Side-chain swaps in a minibinder against a bacterial CN hydrolase domain-containing protein

The target, a CN hydrolase domain-containing protein: MTLALWQTGYTPTKAEALQRLGVTAAQASAQGAHLLIAPEMGLTGYAIGPERVAALAEPSDGPLAQAVAAIAQRHGIAIVFGYPEQNPAGKPFNATQFIAPDGSRPMNYRKTHLFGDMDRAQFSAGDAASQVFEWRGWKLGLLICYDVEFPEAVRGLALQGADAVLVPTANMVGFDEVQNTLVPARACENRLYVGYANACGSEGPTRYGGLSLVANAQGEPLVTAGRNEALLVVALSQDHLESARRHSQLPHRRPALYQPLTLKE

The starting binder: MSKSDRVRQLVREAVEPHEALKQLLRQAFEEAEENGDWESIGKEMAFLVSTFLPPDVKLDEEDFLEFINDPENQEEVKEMVK

Modelled complex:
Amino acid sequence: MTLALWQTGYTPTKAEALQRLGVTAAQASAQGAHLLIAPEMGLTGYAIGPERVAALAEPSDGPLAQAVAAIAQRHGIAIVFGYPEQNPAGKPFNATQFIAPDGSRPMNYRKTHLFGDMDRAQFSAGDAASQVFEWRGWKLGLLICYDVEFPEAVRGLALQGADAVLVPTANMVGFDEVQNTLVPARACENRLYVGYANACGSEGPTRYGGLSLVANAQGEPLVTAGRNEALLVVALSQDHLESARRHSQLPHRRPALYQPLTLKE
Amino acid sequence: MSKSDRVRQLVREAVEPHEALKQLLRQAFEEAEENGDWESIGKEMAFLVSTFLPPDVKLDEEDFLEFINDPENQEEVKEMVK
């Protein structure tokens, strides 16, 4: 399976974001990608304030999802995208969806770990851990940005048999340790691929760090972007996963030792 | 058929069955009116219309831009997406 990561900045409107996604989906497909990952909140903006987020929120099958499905179908490529998901009970969720090129939508995931006061002012946290789904013989899981910094979140997907964890993100300048250390560690310790698709550029006073990467099951970066616009395309290997998993630590876990710690606040 | 008539036909054909396209075009239309920037937003609207048309049906972007820069056609599209 060939993965594309789109490192890009935010645009002021849904229409512009969708047009740029369409151009990029065509480019990724022409380079042999089966799957394109856009940044966190990539179709609306991330650091835009709670009133703007609420105004742009949509159902999981709303106009954004339908437009992305049409783009995915047109170019024969799956798309992972971020959007504000409508929440009748409160502030919108920070969500991401996987849309397959046949128009099916096998997974919608809501960010479970909100980052700081801005995230909490704009969004409600999701209450369901990410679930693995299967596509093209690959077991996939979705996380969003800050979620990947929690080893428990990636381990949860690994214990469900995930082959790759796909992470739309909006990581700011000053937090490069996420790309340089945490993402490689999550991939290595769980014997799976991690694709980390970050934003770049600025959004008002907020600056995004780029450095999007794909880490393999040994924690090695296969590709890494700089800090500017980029489209990273990389082939993932089932043979690599099989080889790396012969030395997996997962069968040696002792859950009885860990269980008392899971409820410690 | 004139270029304008062809564009009008394709816009109606895309919009009529797709409530999602109506909503996206309404939002784009509001932006164009607020900013007075029909050329930039017109390209985005042409993309949206094309995306919802059948794959074998083509909308010429320049023909759409010429169409949407006419205020009478702007009002007609605004009515279609109401």
């Amino acid at each position: 399976m060939t993965l594309a990561l789109w490192q890009t900045g935010y645009t002021p409107t849904k229409a512009e974001a969708l047009q740029r996604l369409g151009v990029t989906a065509a480019q990724a497909s022409a380079q042999g990608a089966h799957l394109l990952i856009a940044p966190e909140m990539g179709l609306t903006g991330y650091a835009i304030g709670p009133e703007r987020v609420a105004a742009l929120a949509e159902p999981s099958d709303g106009p954004l999802a339908q437009a992305v499905a049409a783009i995915a179908q047109r170019h024969g490529i799956a798309i992972v995208f971020g959007y504000p998901e409508q929440n009748p009970a409160g502030k919108p969720f920070n969500a991401t969806q996987f849309i397959a090129p046949d128009g099916s939508r096998p997974m919608n995931y809501r960010k479970t770990h909100l980052f700081g006061d801005m995230d909490r002012a704009q969004f409600s946290a999701g209450d369901a851990a990410s679930q693995v789904f299967e596509w093209r013989g690959w077991k996939l899981g979705l996380l969003i940005c800050y979620d990947v910094e929690f080893p428990e979140a990636v381990r949860g997907l690994a214990l469900q048999g995930a082959d790759a964890v796909l992470v739309p993100t909006a990581n700011m300048v000053g937090f490069d340790e996420v790309q340089n250390t945490l993402v490689p560690a999550r991939a290595c310790e769980n014997r799976l691929y991690v694709g980390y698709a970050n934003a770049c550029g600025s959004e008002g006073p907020t600056r995004y760090g780029g450095l999007s990467l794909v880490a393999n099951a040994q924690g090695e970066p296969l590709v890494t972007a700089g800090r500017n616009e980029a489209l990273l395309v990389v082939a993932l290997s089932q043979d690599h996963l099989e080889s790396a998993r012969r030395h997996s630590q997962l069968p040696h876990r002792r859950p009885a030792l860990y269980q008392p710690l899971t409820l410690k606040e | 058929m004139s270029k304008s008539d062809r564009v009008r036909q394709l816009v109606r054909e895309a919009v009529e069955p797709h409530e999602a396209l109506k909503q996206l075009l309404r939002q784009a239309f509001e932006e164009a009116e607020e900013n007075g920037d029909w050329e930039s937003i017109g390209k985005e609207m042409a993309f949206l219309v094309s995306t919802f048309l059948p794959p074998d049906v083509k909308l010429d972007e320049e023909d759409f831009l010429e169409f949407i820069n006419d205020p009478e056609n702007q009002e007609e599209v605004k009515e279609m997406v109401k």

All structures and outcomes here were predicted by computer, and none was measured in an experiment.

Round 1. Swapping alanine 20 to isoleucine gave what was predicted to be a far poorer binder than the starting design. Ala20, in the binder's second helix, had rested against the target's Pro63 and Gln66, but the variant could not be placed reliably on the target. There was probably too little room for a branched side chain.

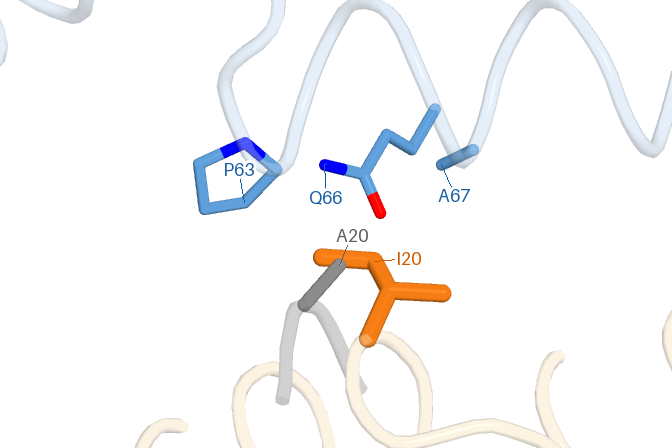
Alanine 20 to isoleucine, with the old side chain gray, the new one orange, and target Pro63, Gln66 and Ala67 blue. Only one of the repeated predictions is pictured each time, with dashes for its possible hydrogen bonds; the description keeps to bonds found in a majority of the models.

Round 2. With leucine 24 to phenylalanine and glutamate 44 to aspartate engineered in, the target was expected to find the binder a far looser partner. Leu24 had touched target Leu18 and Pro63, while Glu44, in the third helix, had met target Ala15 and Glu16. No dependable complex emerged, and neither swap could be blamed alone.

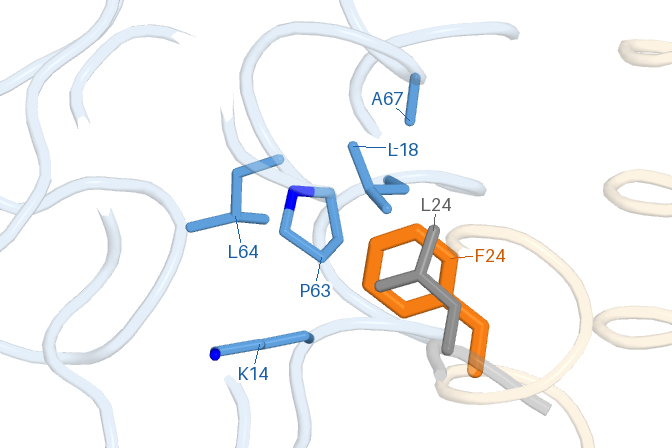
Leucine 24 to phenylalanine near target Leu18, Pro63 and Ala67.

Round 3. Modelling phenylalanine 47 to glutamate suggested much poorer binding. The ring, on the third helix, had lain against target Leu18, Gln19, Gly22 and Ile71, and without it the binder found no convincing position. This largely nonpolar patch probably could not repay the cost of taking a charge out of water.

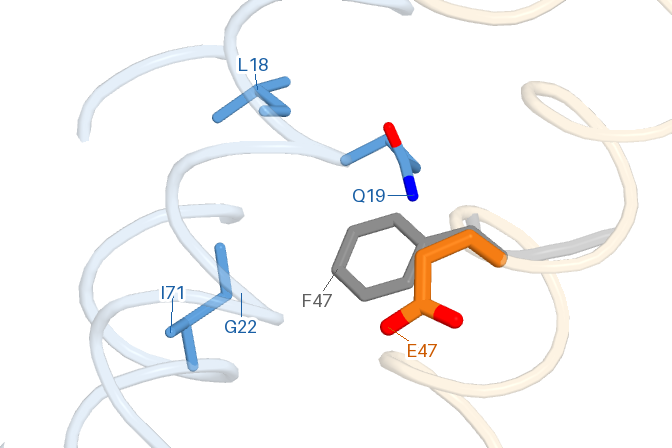
Phenylalanine 47 to glutamate beside target Leu18, Gln19, Gly22 and Ile71.

Round 4. Glutamate 31 to leucine made a poorer predicted binder, so the starting design remained the incumbent. Both side chains reached from the second helix to Thr13 in a target loop. That unchanged contact did not explain the loss, though a greasy residue may have been ill suited to its polar neighbor.

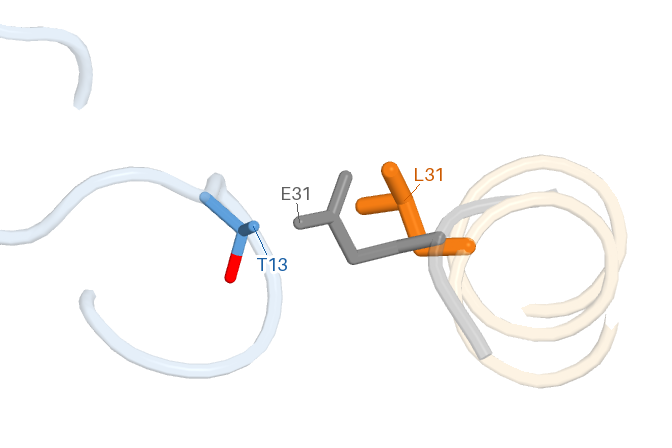
Glutamate 31 to leucine beside target Thr13.

Round 5. With glutamate 31 to aspartate built in, the binder was predicted to be a tighter partner and became the incumbent. Aspartate kept the negative charge on a side chain one carbon shorter, which only grazed target Thr13. The lighter contact offered no clear reason for the gain.

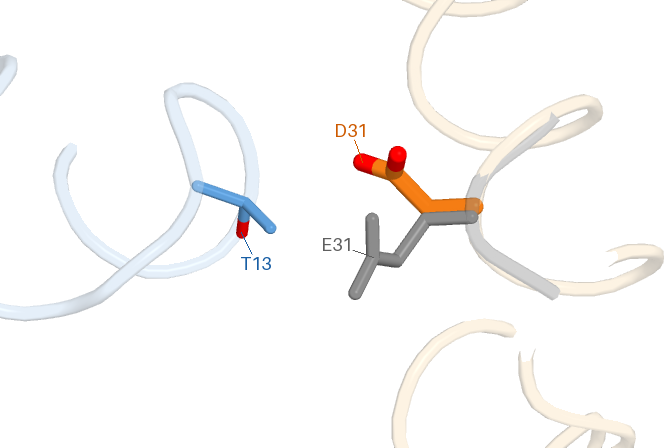
Glutamate 31 to aspartate beside target Thr13.

Round 6. Modelling phenylalanine 47 to tyrosine suggested essentially unchanged binding, and phenylalanine stayed. Tyrosine lost touch with target Leu18 but still covered Gln19, Gly22 and Ile71. Glycine leaves a shallow hollow on a helix, and either flat ring could plausibly lie across it.

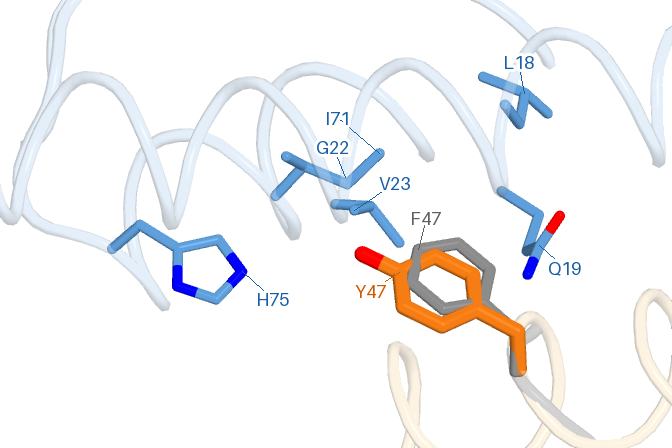
Phenylalanine 47 to tyrosine among target Leu18, Gln19, Gly22, Val23, Ile71 and His75.

Round 7. Phenylalanine 29 to leucine left predicted binding on par with the incumbent's, and the swap was set aside. Although position 29 belonged to the second helix, neither side chain made lasting contact with the target.

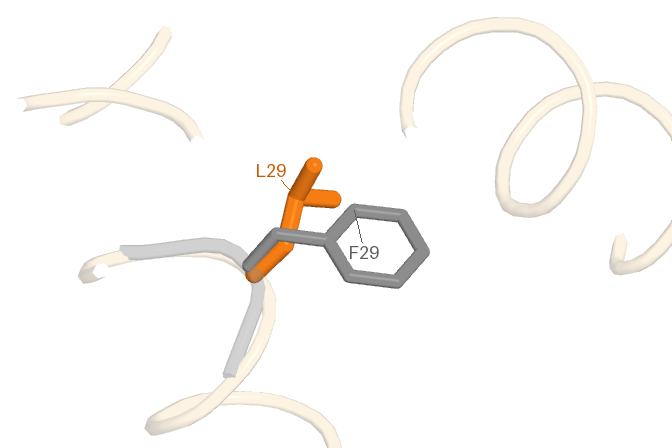
Phenylalanine 29 to leucine, with no target residue near enough to draw.

Round 8. Given phenylalanine 47 to asparagine, the binder was expected to be a much looser partner. Asparagine reached only target Gln19, giving up Leu18, Gly22 and Ile71, and the binder's Thr51 also came away from target Ala70. A small polar amide apparently could not replace the ring's broad surface.

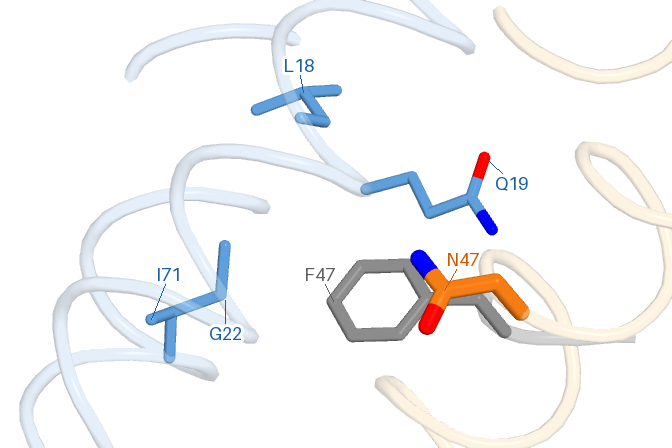
Phenylalanine 47 to asparagine near target Leu18, Gln19, Gly22 and Ile71.

Round 9. Calculations on leucine 24 to valine suggested far poorer binding. Leucine had bridged target Leu18 and Pro63, whereas valine yielded no trustworthy bound arrangement. Both are hydrophobic, so valine's shorter reach or its lower preference for helices may have been responsible.

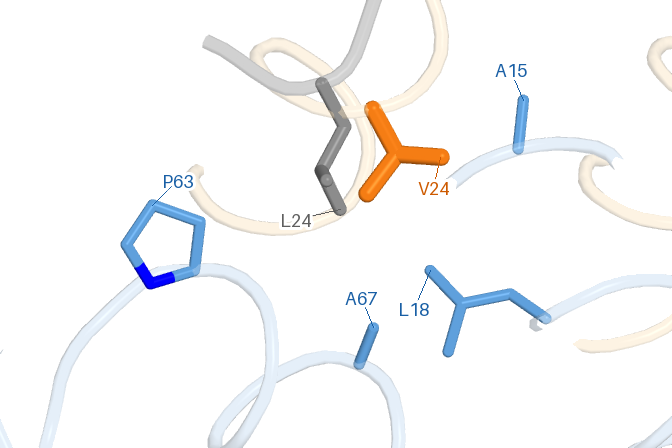
Leucine 24 to valine near target Ala15, Leu18, Pro63 and Ala67.

Round 10. Phenylalanine 47 to glutamate, now in the design carrying Asp31, again gave a far poorer predicted binder. The ring's contacts with target Leu18, Gln19, Gly22 and Ile71 gave way to an uncertain placement. The gain at position 31 evidently could not make up for losing the ring.

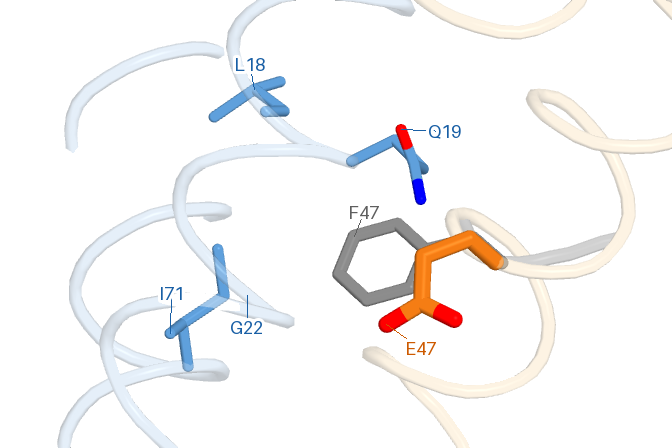
Phenylalanine 47 to glutamate with target Leu18, Gln19, Gly22 and Ile71.

Round 11. With phenylalanine 29 to leucine and threonine 51 to isoleucine together, the target was expected to find the binder a tighter partner, and both were carried forward. Thr51, in the third helix, had touched target Ala70 and made a backbone hydrogen bond to Arg74. Ile51 lacked that bond in this model but nestled against target Ala67, Ala70 and Ile71, a nonpolar surface suited to a hydrocarbon side chain. Leu29 made no steady contact and had been neutral alone, so isoleucine was the likelier source of the gain.

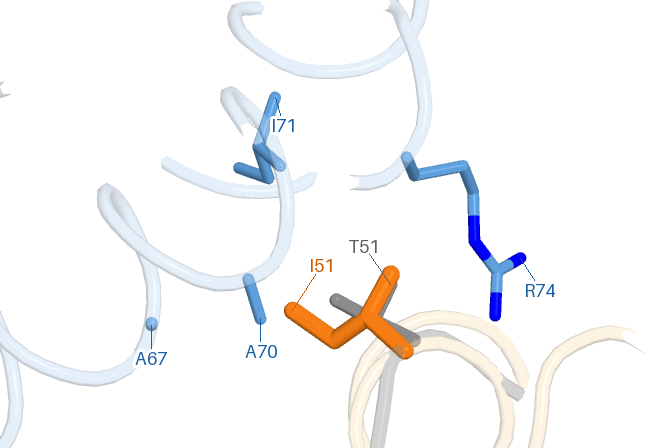
Threonine 51 to isoleucine among target Ala67, Ala70, Ile71 and Arg74.

Round 12. Modelling alanine 20 to tyrosine with phenylalanine 47 to histidine suggested much poorer binding, and no credible complex formed. Tyrosine may have crowded target Pro63 and Gln66, while the smaller, more polar histidine may have covered the patch around target Gly22 badly. The two effects could not be separated.

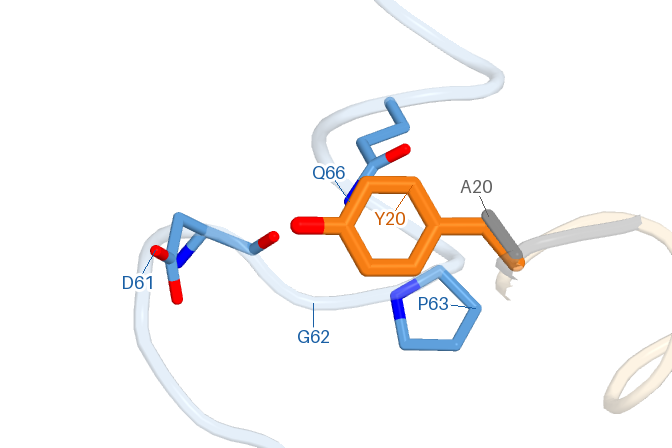
Alanine 20 to tyrosine, laid onto the earlier design's pose, near target Asp61, Gly62, Pro63 and Gln66.

Round 13. Aspartate 31 to glutamine produced a binder predicted to be about level with the incumbent, so aspartate stayed. Both touched target Thr13 in these models. Taken with the leucine result, this hinted that polarity mattered more here than negative charge.

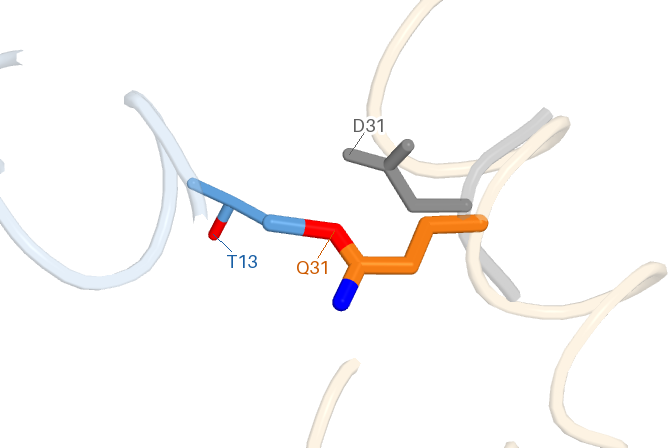
Aspartate 31 to glutamine beside target Thr13.

Round 14. With glutamine 23 to alanine introduced, the binder was expected to hold the target about as tightly, and glutamine was retained. Alanine still met target Pro63 from the second helix, which suggested that glutamine's amide had added little.

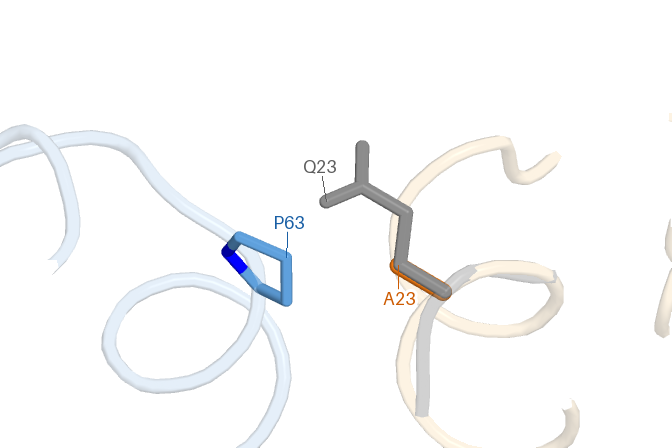
Glutamine 23 to alanine beside target Pro63.

Round 15. Calculations on phenylalanine 47 to tryptophan suggested poorer binding, and the incumbent stood. Tryptophan preserved the contacts with target Leu18, Gln19, Gly22 and Ile71, but the binder's Ile51 parted from target Ala67. The larger ring may have fitted only by disturbing the next turn of its own helix.

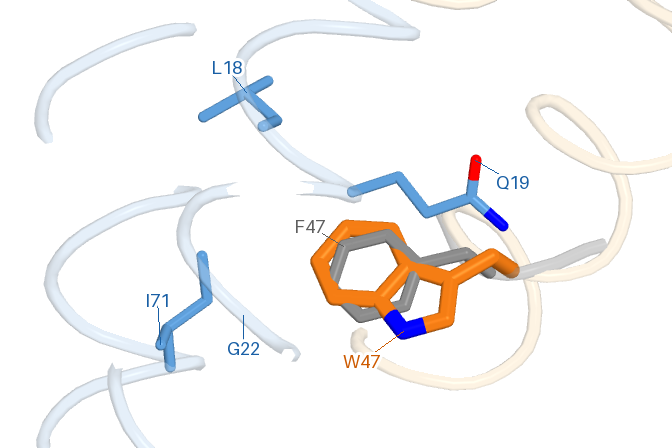
Phenylalanine 47 to tryptophan beside target Leu18, Gln19, Gly22 and Ile71.

Round 16. Glutamate 44 to alanine made a better predicted binder than the incumbent and was kept. Glu44 had held its negative charge close to that of target Glu16, and alanine probably relieved the repulsion while still touching target Ala15 and Glu16. The binder's Ser40 now formed a hydrogen bond to Glu16, and its Ile41 leaned against the same residue, although binder Asp37 brought another negative charge nearby.

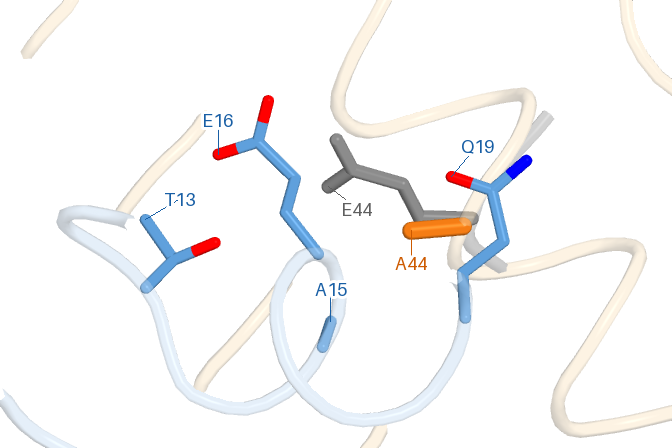
Glutamate 44 to alanine near target Thr13, Ala15, Glu16 and Gln19.

The best design overall carried Leu29, Asp31, Ala44 and Ile51. It was predicted to bind far better than the start, with a confidently modelled interface.

Its sequence: MSKSDRVRQLVREAVEPHEALKQLLRQALEDAEENGDWESIGKAMAFLVSIFLPPDVKLDEEDFLEFINDPENQEEVKEMVK

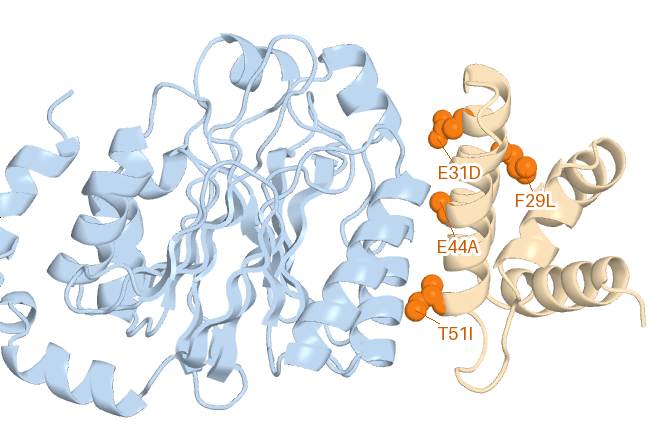
The whole final complex, with the target pale blue, the binder pale orange, and side chains that differ from the start as orange spheres.

For this target, the predictions favored a hydrophobic center on the binder's second and third helices. Leu24 spanned target Leu18 and Pro63, phenylalanine or tyrosine at position 47 lay over target Gly22, and Ile51 met target Ala70 and Ile71. The binder's Leu48 and Phe52 extended this surface but were never varied. In the final model, binder Ser50, Ile51 and Leu53 also made backbone hydrogen bonds to target Arg74.

Around that center, the predictions preferred a small residue at binder position 20, a polar one such as aspartate or glutamine at 31, and a small, uncharged one at 44, opposite target Glu16. Positions 23 and 29 tolerated the swaps tried. The models argued against bulk at 20, shortening Leu24 to valine, leucine at 31, an acid at 44, and a charged, small polar or oversized side chain at 47.